User: The target is an EndoU domain-containing protein from Bacillaceae.

Target sequence: LVKETTKKVVKRTVKKATKGKGKANFVNIASKKRTKHILYGDKTGGGHLWPGTGNPNKTLFPKNWSAERVMHNVSDIATDPTLKWKRGRVVKSVQRYEVIGIRDGIKIKVITDGKDIITAFPIK

Starting minibinder: EPFTKDEVEDALYNYLDENGKSFLPDEEKIKFVKMEPIDVKESDEDKKFDSAYLFVFENEDENAYYYYEFYTYYKYEDGKEIYDFEVNIYKYKK

Model: None of these binders has been made or assayed, so all structures and binding effects are predictions.

User: What does E1K/D17I do to the starting design?

Model: It is predicted to weaken binding. At the binder's N-terminus, Lys1 keeps the backbone hydrogen bond to target Lys43. In the first helix, Ile17 lies against target Ile111 and Phe121 but cannot form Asp17's salt bridge with Arg89, which may outweigh the nonpolar contact. The starting design remains the template.

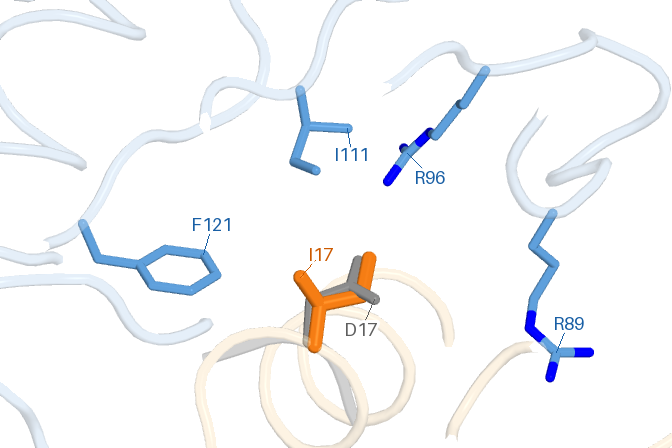
D17I near target Arg89, Ile111 and Phe121, with the old side chain gray, the new one orange and target residues blue. In every panel, a dashed line is a polar contact in that particular model; only those that persist from model to model count as bonds in the text.

User: What about F3Y/E27P, both in loops?

Model: Predicted affinity is higher. Tyr3 rests against target Lys43 as Phe3 did, and adds a hydrogen bond to its backbone. Pro27 keeps contact with target Arg89, reaches Gly88, and removes a negative charge near the target's Glu98. Either change could help, and this design becomes the template.

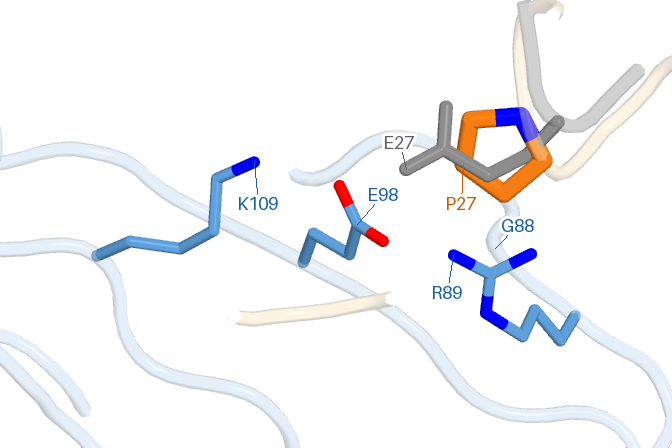
E27P beside target Gly88, Arg89 and Glu98.

User: How does P2Y/E9S compare with that template?

Model: It is far less likely to bind, by the model, and has no reliable placement on the target. In the template, Pro2 makes a backbone hydrogen bond to target Lys43, and helical Glu9 pairs with target Lys92. Losing proline's rigidity or glutamate's charge might be responsible.

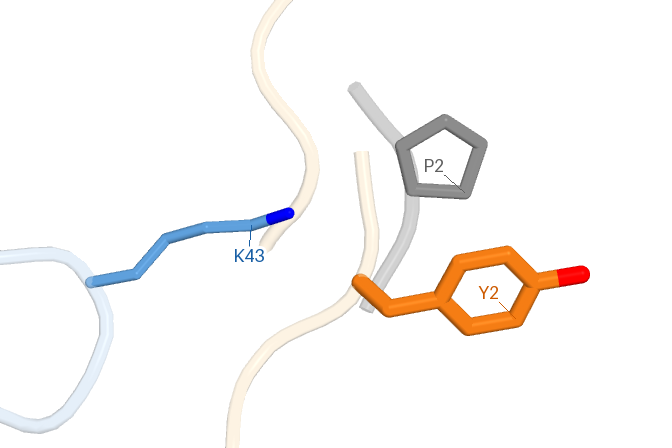
P2Y overlaid on the template's pose, near target Lys43.

User: And Y3M/L16F?

Model: This pair is expected to reduce affinity. Met3 still touches target Lys43 but lacks the hydroxyl to bond with its backbone, and the binder's Pro2 and Glu7 lose their polar links to that lysine. In the first helix, Phe16 meets target Arg89 without Leu16's backbone hydrogen bond. The template stays.

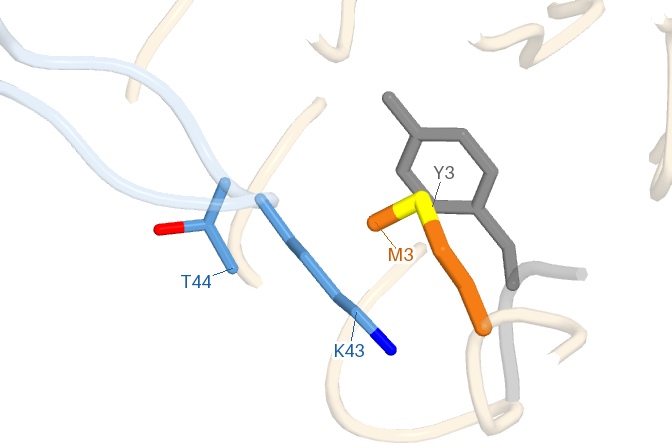
Y3M beside target Lys43 and Thr44.

User: What happens with E1D/L16T?

Model: Predicted affinity is much lower, and the model finds no dependable complex. The template's Glu1 bonds through the backbone to target Lys43, while Leu16 leans on target Arg89. Threonine is smaller and less favorable in a helix, a possible cause, though Asp1 cannot be excluded.

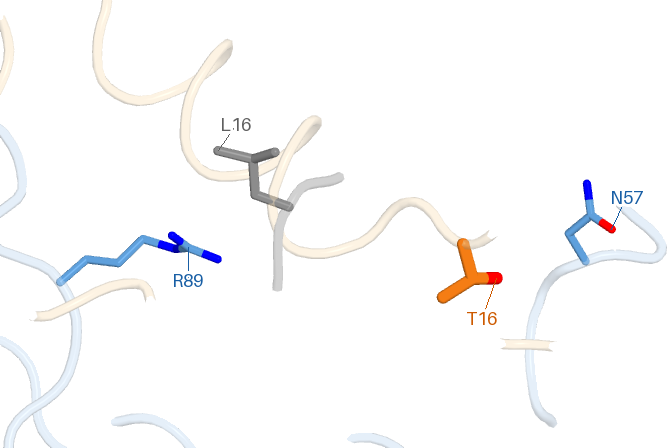
L16T overlaid on the template's pose, near target Asn57 and Arg89.

User: Does D6N/E28S change anything?

Model: Predicted binding is essentially unchanged. Asp6, in the first helix, only grazes target Lys92, whereas Asn6 hydrogen bonds to it. In the loop, Ser28 touches target Arg87 just as Glu28 did. Neither acid seems essential here, and the template is retained.

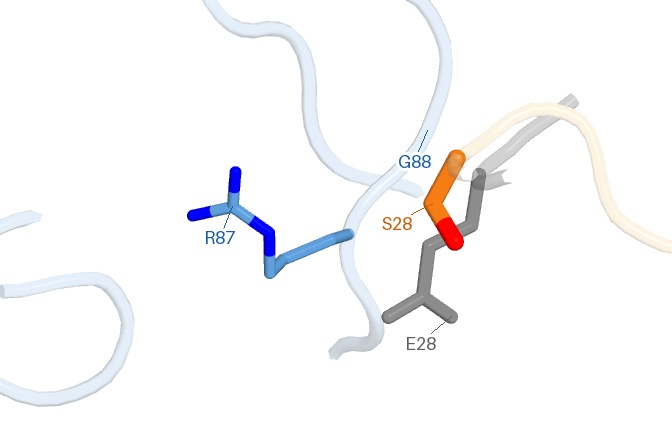
E28S next to target Arg87 and Gly88.

User: What about D10E/D17N, both in the first helix?

Model: The model makes this design much less likely to bind and cannot place it with confidence. The template's Asp10 contacts target Thr44 and pairs with Lys92, and its Asp17 pairs with Arg89. Lengthening one acid and neutralizing the other may upset these pairings.

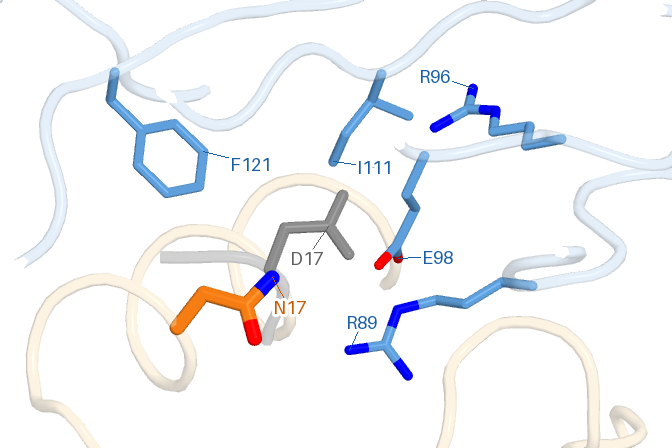
D17N overlaid on the template's pose, near target Arg89, Glu98 and Ile111.

User: How does E18S/P27Y fare?

Model: It is predicted to bind far more weakly. Glu18, in the first helix, hydrogen bonds to target His48, forms a salt bridge with Lys58 and lies against Phe121. The short, neutral Ser18 merely brushes Phe121. Tyr27 keeps target Arg89 but loses Gly88. The missing glutamate contacts are the likelier cause.

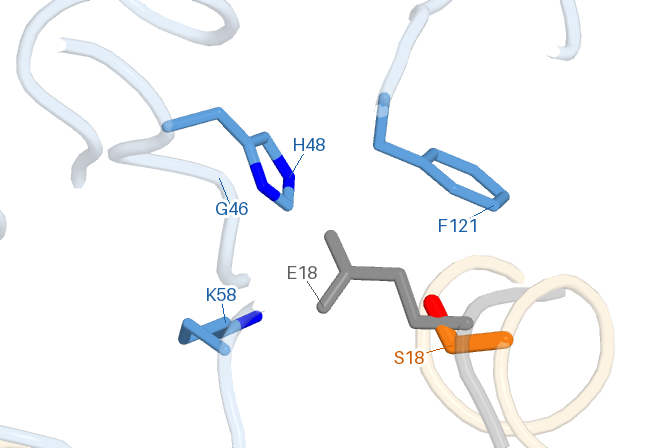
E18S among target His48, Lys58 and Phe121.

User: And N14D/L16F, in the same helix?

Model: These substitutions are expected to reduce affinity sharply. Asp14 keeps a hydrogen bond to target His37 and gains a salt bridge with Lys58, but loses Asn14's bond to the Thr44 backbone, perhaps because aspartate has no amide to donate one. Phe16 again lacks the backbone bond to target Arg89.

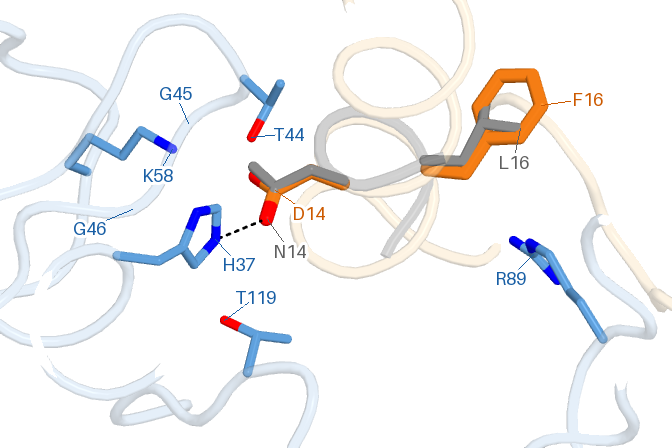
N14D and L16F with target His37, Thr44, Lys58 and Arg89.

User: What does E28S/D44N give?

Model: The design is predicted to bind more tightly and becomes the template. Ser28 still touches target Arg87, and the binder's loop residue 44 has no lasting target contact as either Asp or Asn. Elsewhere, binder Tyr83 gains contact with target Asp42 and Lys43, and Glu7 with Thr44, while Asp10's salt bridge to Lys92 and Leu16's backbone bond to Arg89 disappear. The substituted residues' own contacts do not explain the gain, and neither is tried alone.

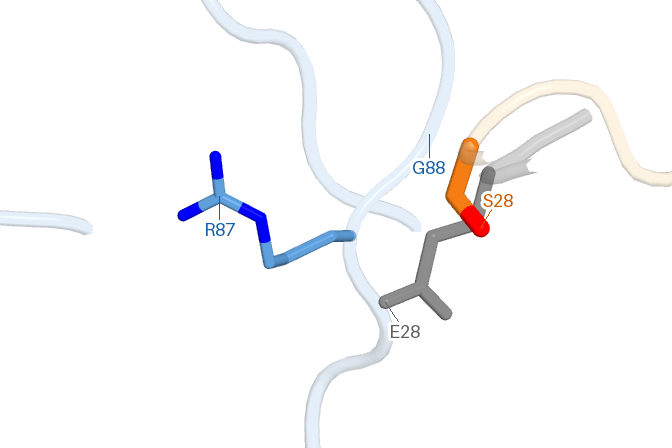
E28S beside target Arg87 and Gly88.

User: From this template, what about D17E/F85Y?

Model: Predicted affinity falls steeply. Glu17 preserves the salt bridge with target Arg89 and the contact with Ile111. In the binder's fourth strand, Phe85 rests on target Thr44, but Tyr85 makes no persistent contact. The added hydroxyl may fit poorly, although the longer Glu17 could also disturb the helix's position.

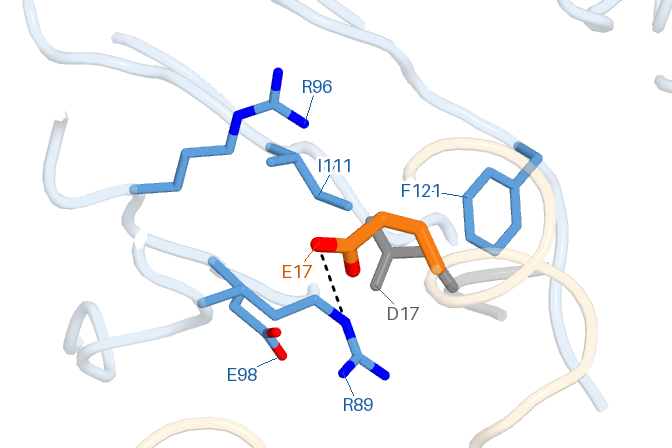
D17E near target Arg89, Glu98 and Ile111.

User: And N14Q/F85Y?

Model: It is far less likely to bind, by the model, with no trustworthy bound arrangement. In the template, Asn14 hydrogen bonds to both the backbone and side chain of target Thr44, which Phe85 also touches. Glutamine may be too long for those bonds, so both substitutions could disturb the same site.

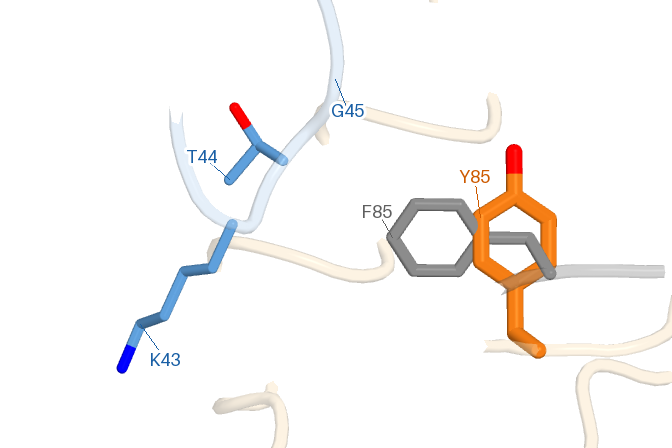
F85Y overlaid on the template's pose, near target Lys43, Thr44 and Gly45.

User: What is the effect of Y3F/Y13E?

Model: It is predicted to weaken binding. Phe3 gives up the hydrogen bond to the target's Lys43 backbone. In the first helix, Tyr13 lies across target Arg89 and Val91; Glu13 keeps Val91 and gains a salt bridge and backbone bond with Arg89. However, the binder shifts, and Asn14 loses a hydrogen bond to target Thr44. The new charge pair apparently does not compensate.

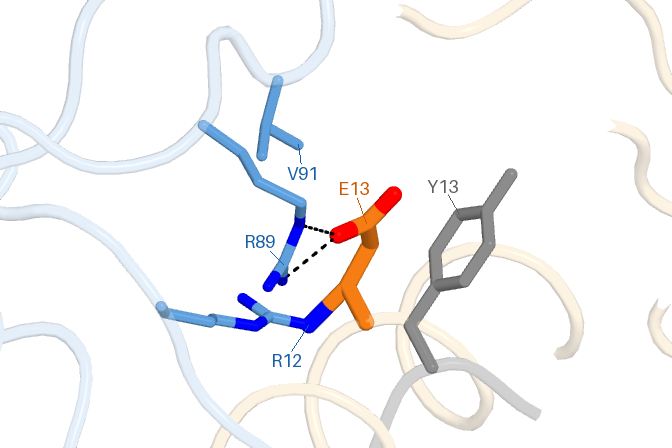
Y13E beside target Arg89 and Val91.

User: How about Y3M/S28D?

Model: This design is predicted to bind much more weakly. Met3 touches target Lys43 and Thr44 without tyrosine's hydrogen bond, and Asp28 hardly reaches target Arg87 despite their opposite charges. The binder's Tyr83 and Phe85 also lose contact with target Asp42 and Thr44, respectively, suggesting a looser hold on that loop.

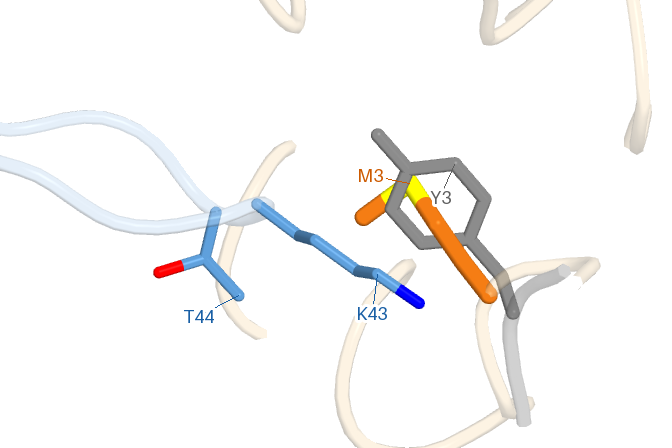
Y3M near target Lys43 and Thr44.

User: And Y3M/M35I?

Model: A large drop in affinity is expected. Residue 35, in the binder's first strand, has no stable target contact before or after. Met3 again lacks the hydrogen bond to target Lys43, and Tyr83 and Phe85 lose their target contacts. The recurring pattern implicates Met3, though Ile35 could affect the fold.

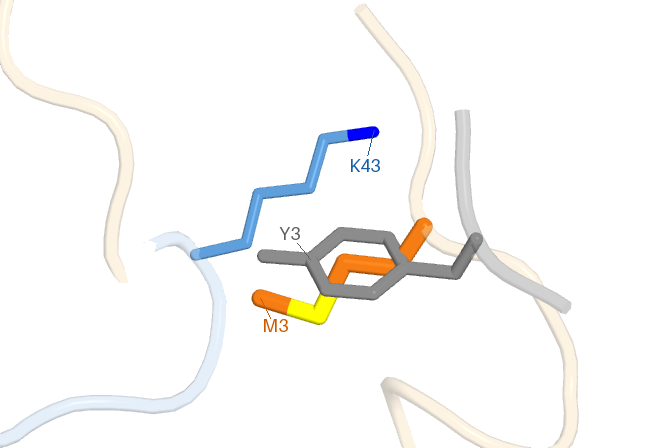
Y3M next to target Lys43.

User: What does L16Y/Y83I do?

Model: Predicted affinity is far lower, and no convincing complex emerges. The template's Leu16 sits against target Arg89, while Tyr83, in the fourth strand, covers target Asp42 and Lys43. Tyrosine may be too bulky at 16, or isoleucine too short at 83.

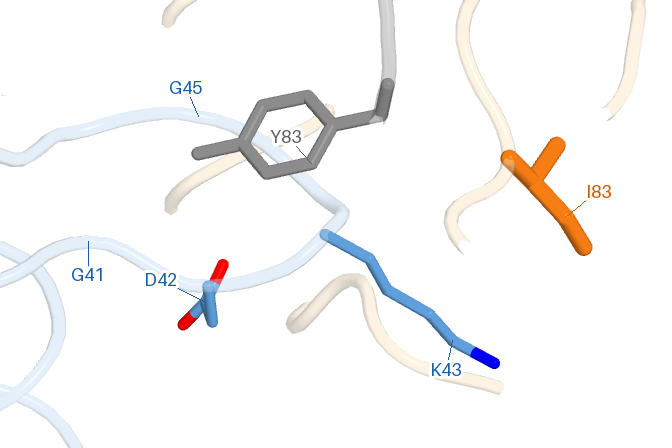
Y83I overlaid on the template's pose, near target Asp42 and Lys43.

User: And D10S/L16D?

Model: The pair is predicted to weaken binding greatly, leaving the binder's position uncertain. Ser10 shrinks a side chain that touches target Thr44, and Asp16 replaces the leucine against target Arg89. Aspartate could in principle pair with arginine, but it offers little nonpolar surface and is less favorable in a helix. The template stays.

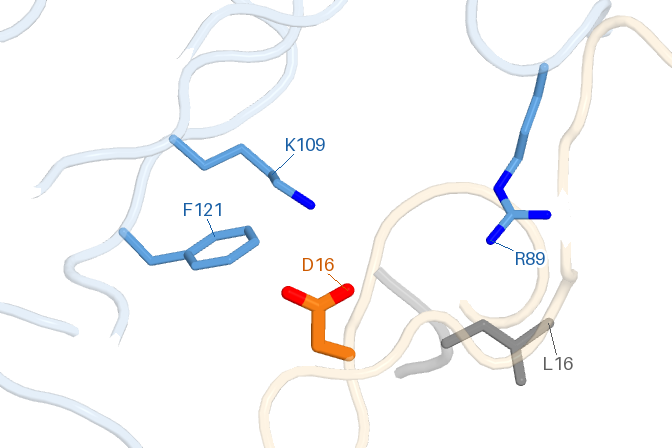
L16D overlaid on the template's pose, near target Arg89, Lys109 and Phe121.

User: Which design is best overall, and what does this target want from a binder?

Model: The best carries F3Y/E27P/E28S/D44N. It has a confidently modelled interface and is predicted to bind much more tightly than the starting design.

Final sequence: EPYTKDEVEDALYNYLDENGKSFLPDPSKIKFVKMEPIDVKESNEDKKFDSAYLFVFENEDENAYYYYEFYTYYKYEDGKEIYDFEVNIYKYKK

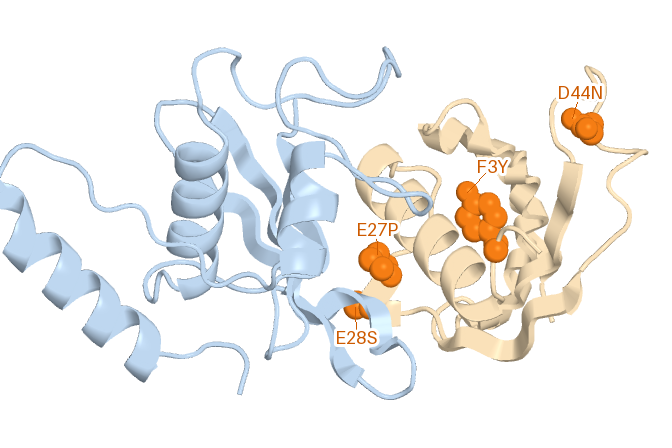
The final complex, with the target pale blue, the binder pale orange and side chains that differ from the start as orange spheres.

The predictions favor a close fit around the target's Asp42 to Thr44 loop. Binder Tyr3 offers a ring and a hydroxyl to Lys43, Glu7 supplies an opposite charge, and Asn14 presents a short amide to Thr44. Asp10 and the aromatic Tyr83 and Phe85 add contact along this loop.

Along the binder's first helix, the predictions favor acids facing the target's basic residues: Asp6 and Glu9 at Lys92, Asp17 at Arg89, and Glu18 at Lys58 and His48. Binder Tyr13, Leu16 and Pro27 provide nonpolar surface against Arg89, and a small, neutral Ser28 suffices beside Arg87.

They disfavor designs that remove Tyr3's hydroxyl, replace Leu16, alter Asn14 or Asp17, shorten Glu18, or add a hydroxyl to Phe85. Extra acids at 13, 14 or 28 bring no predicted benefit in the designs tried, even on this basic surface. Because every substitution comes with a partner, these preferences for individual positions remain inferences.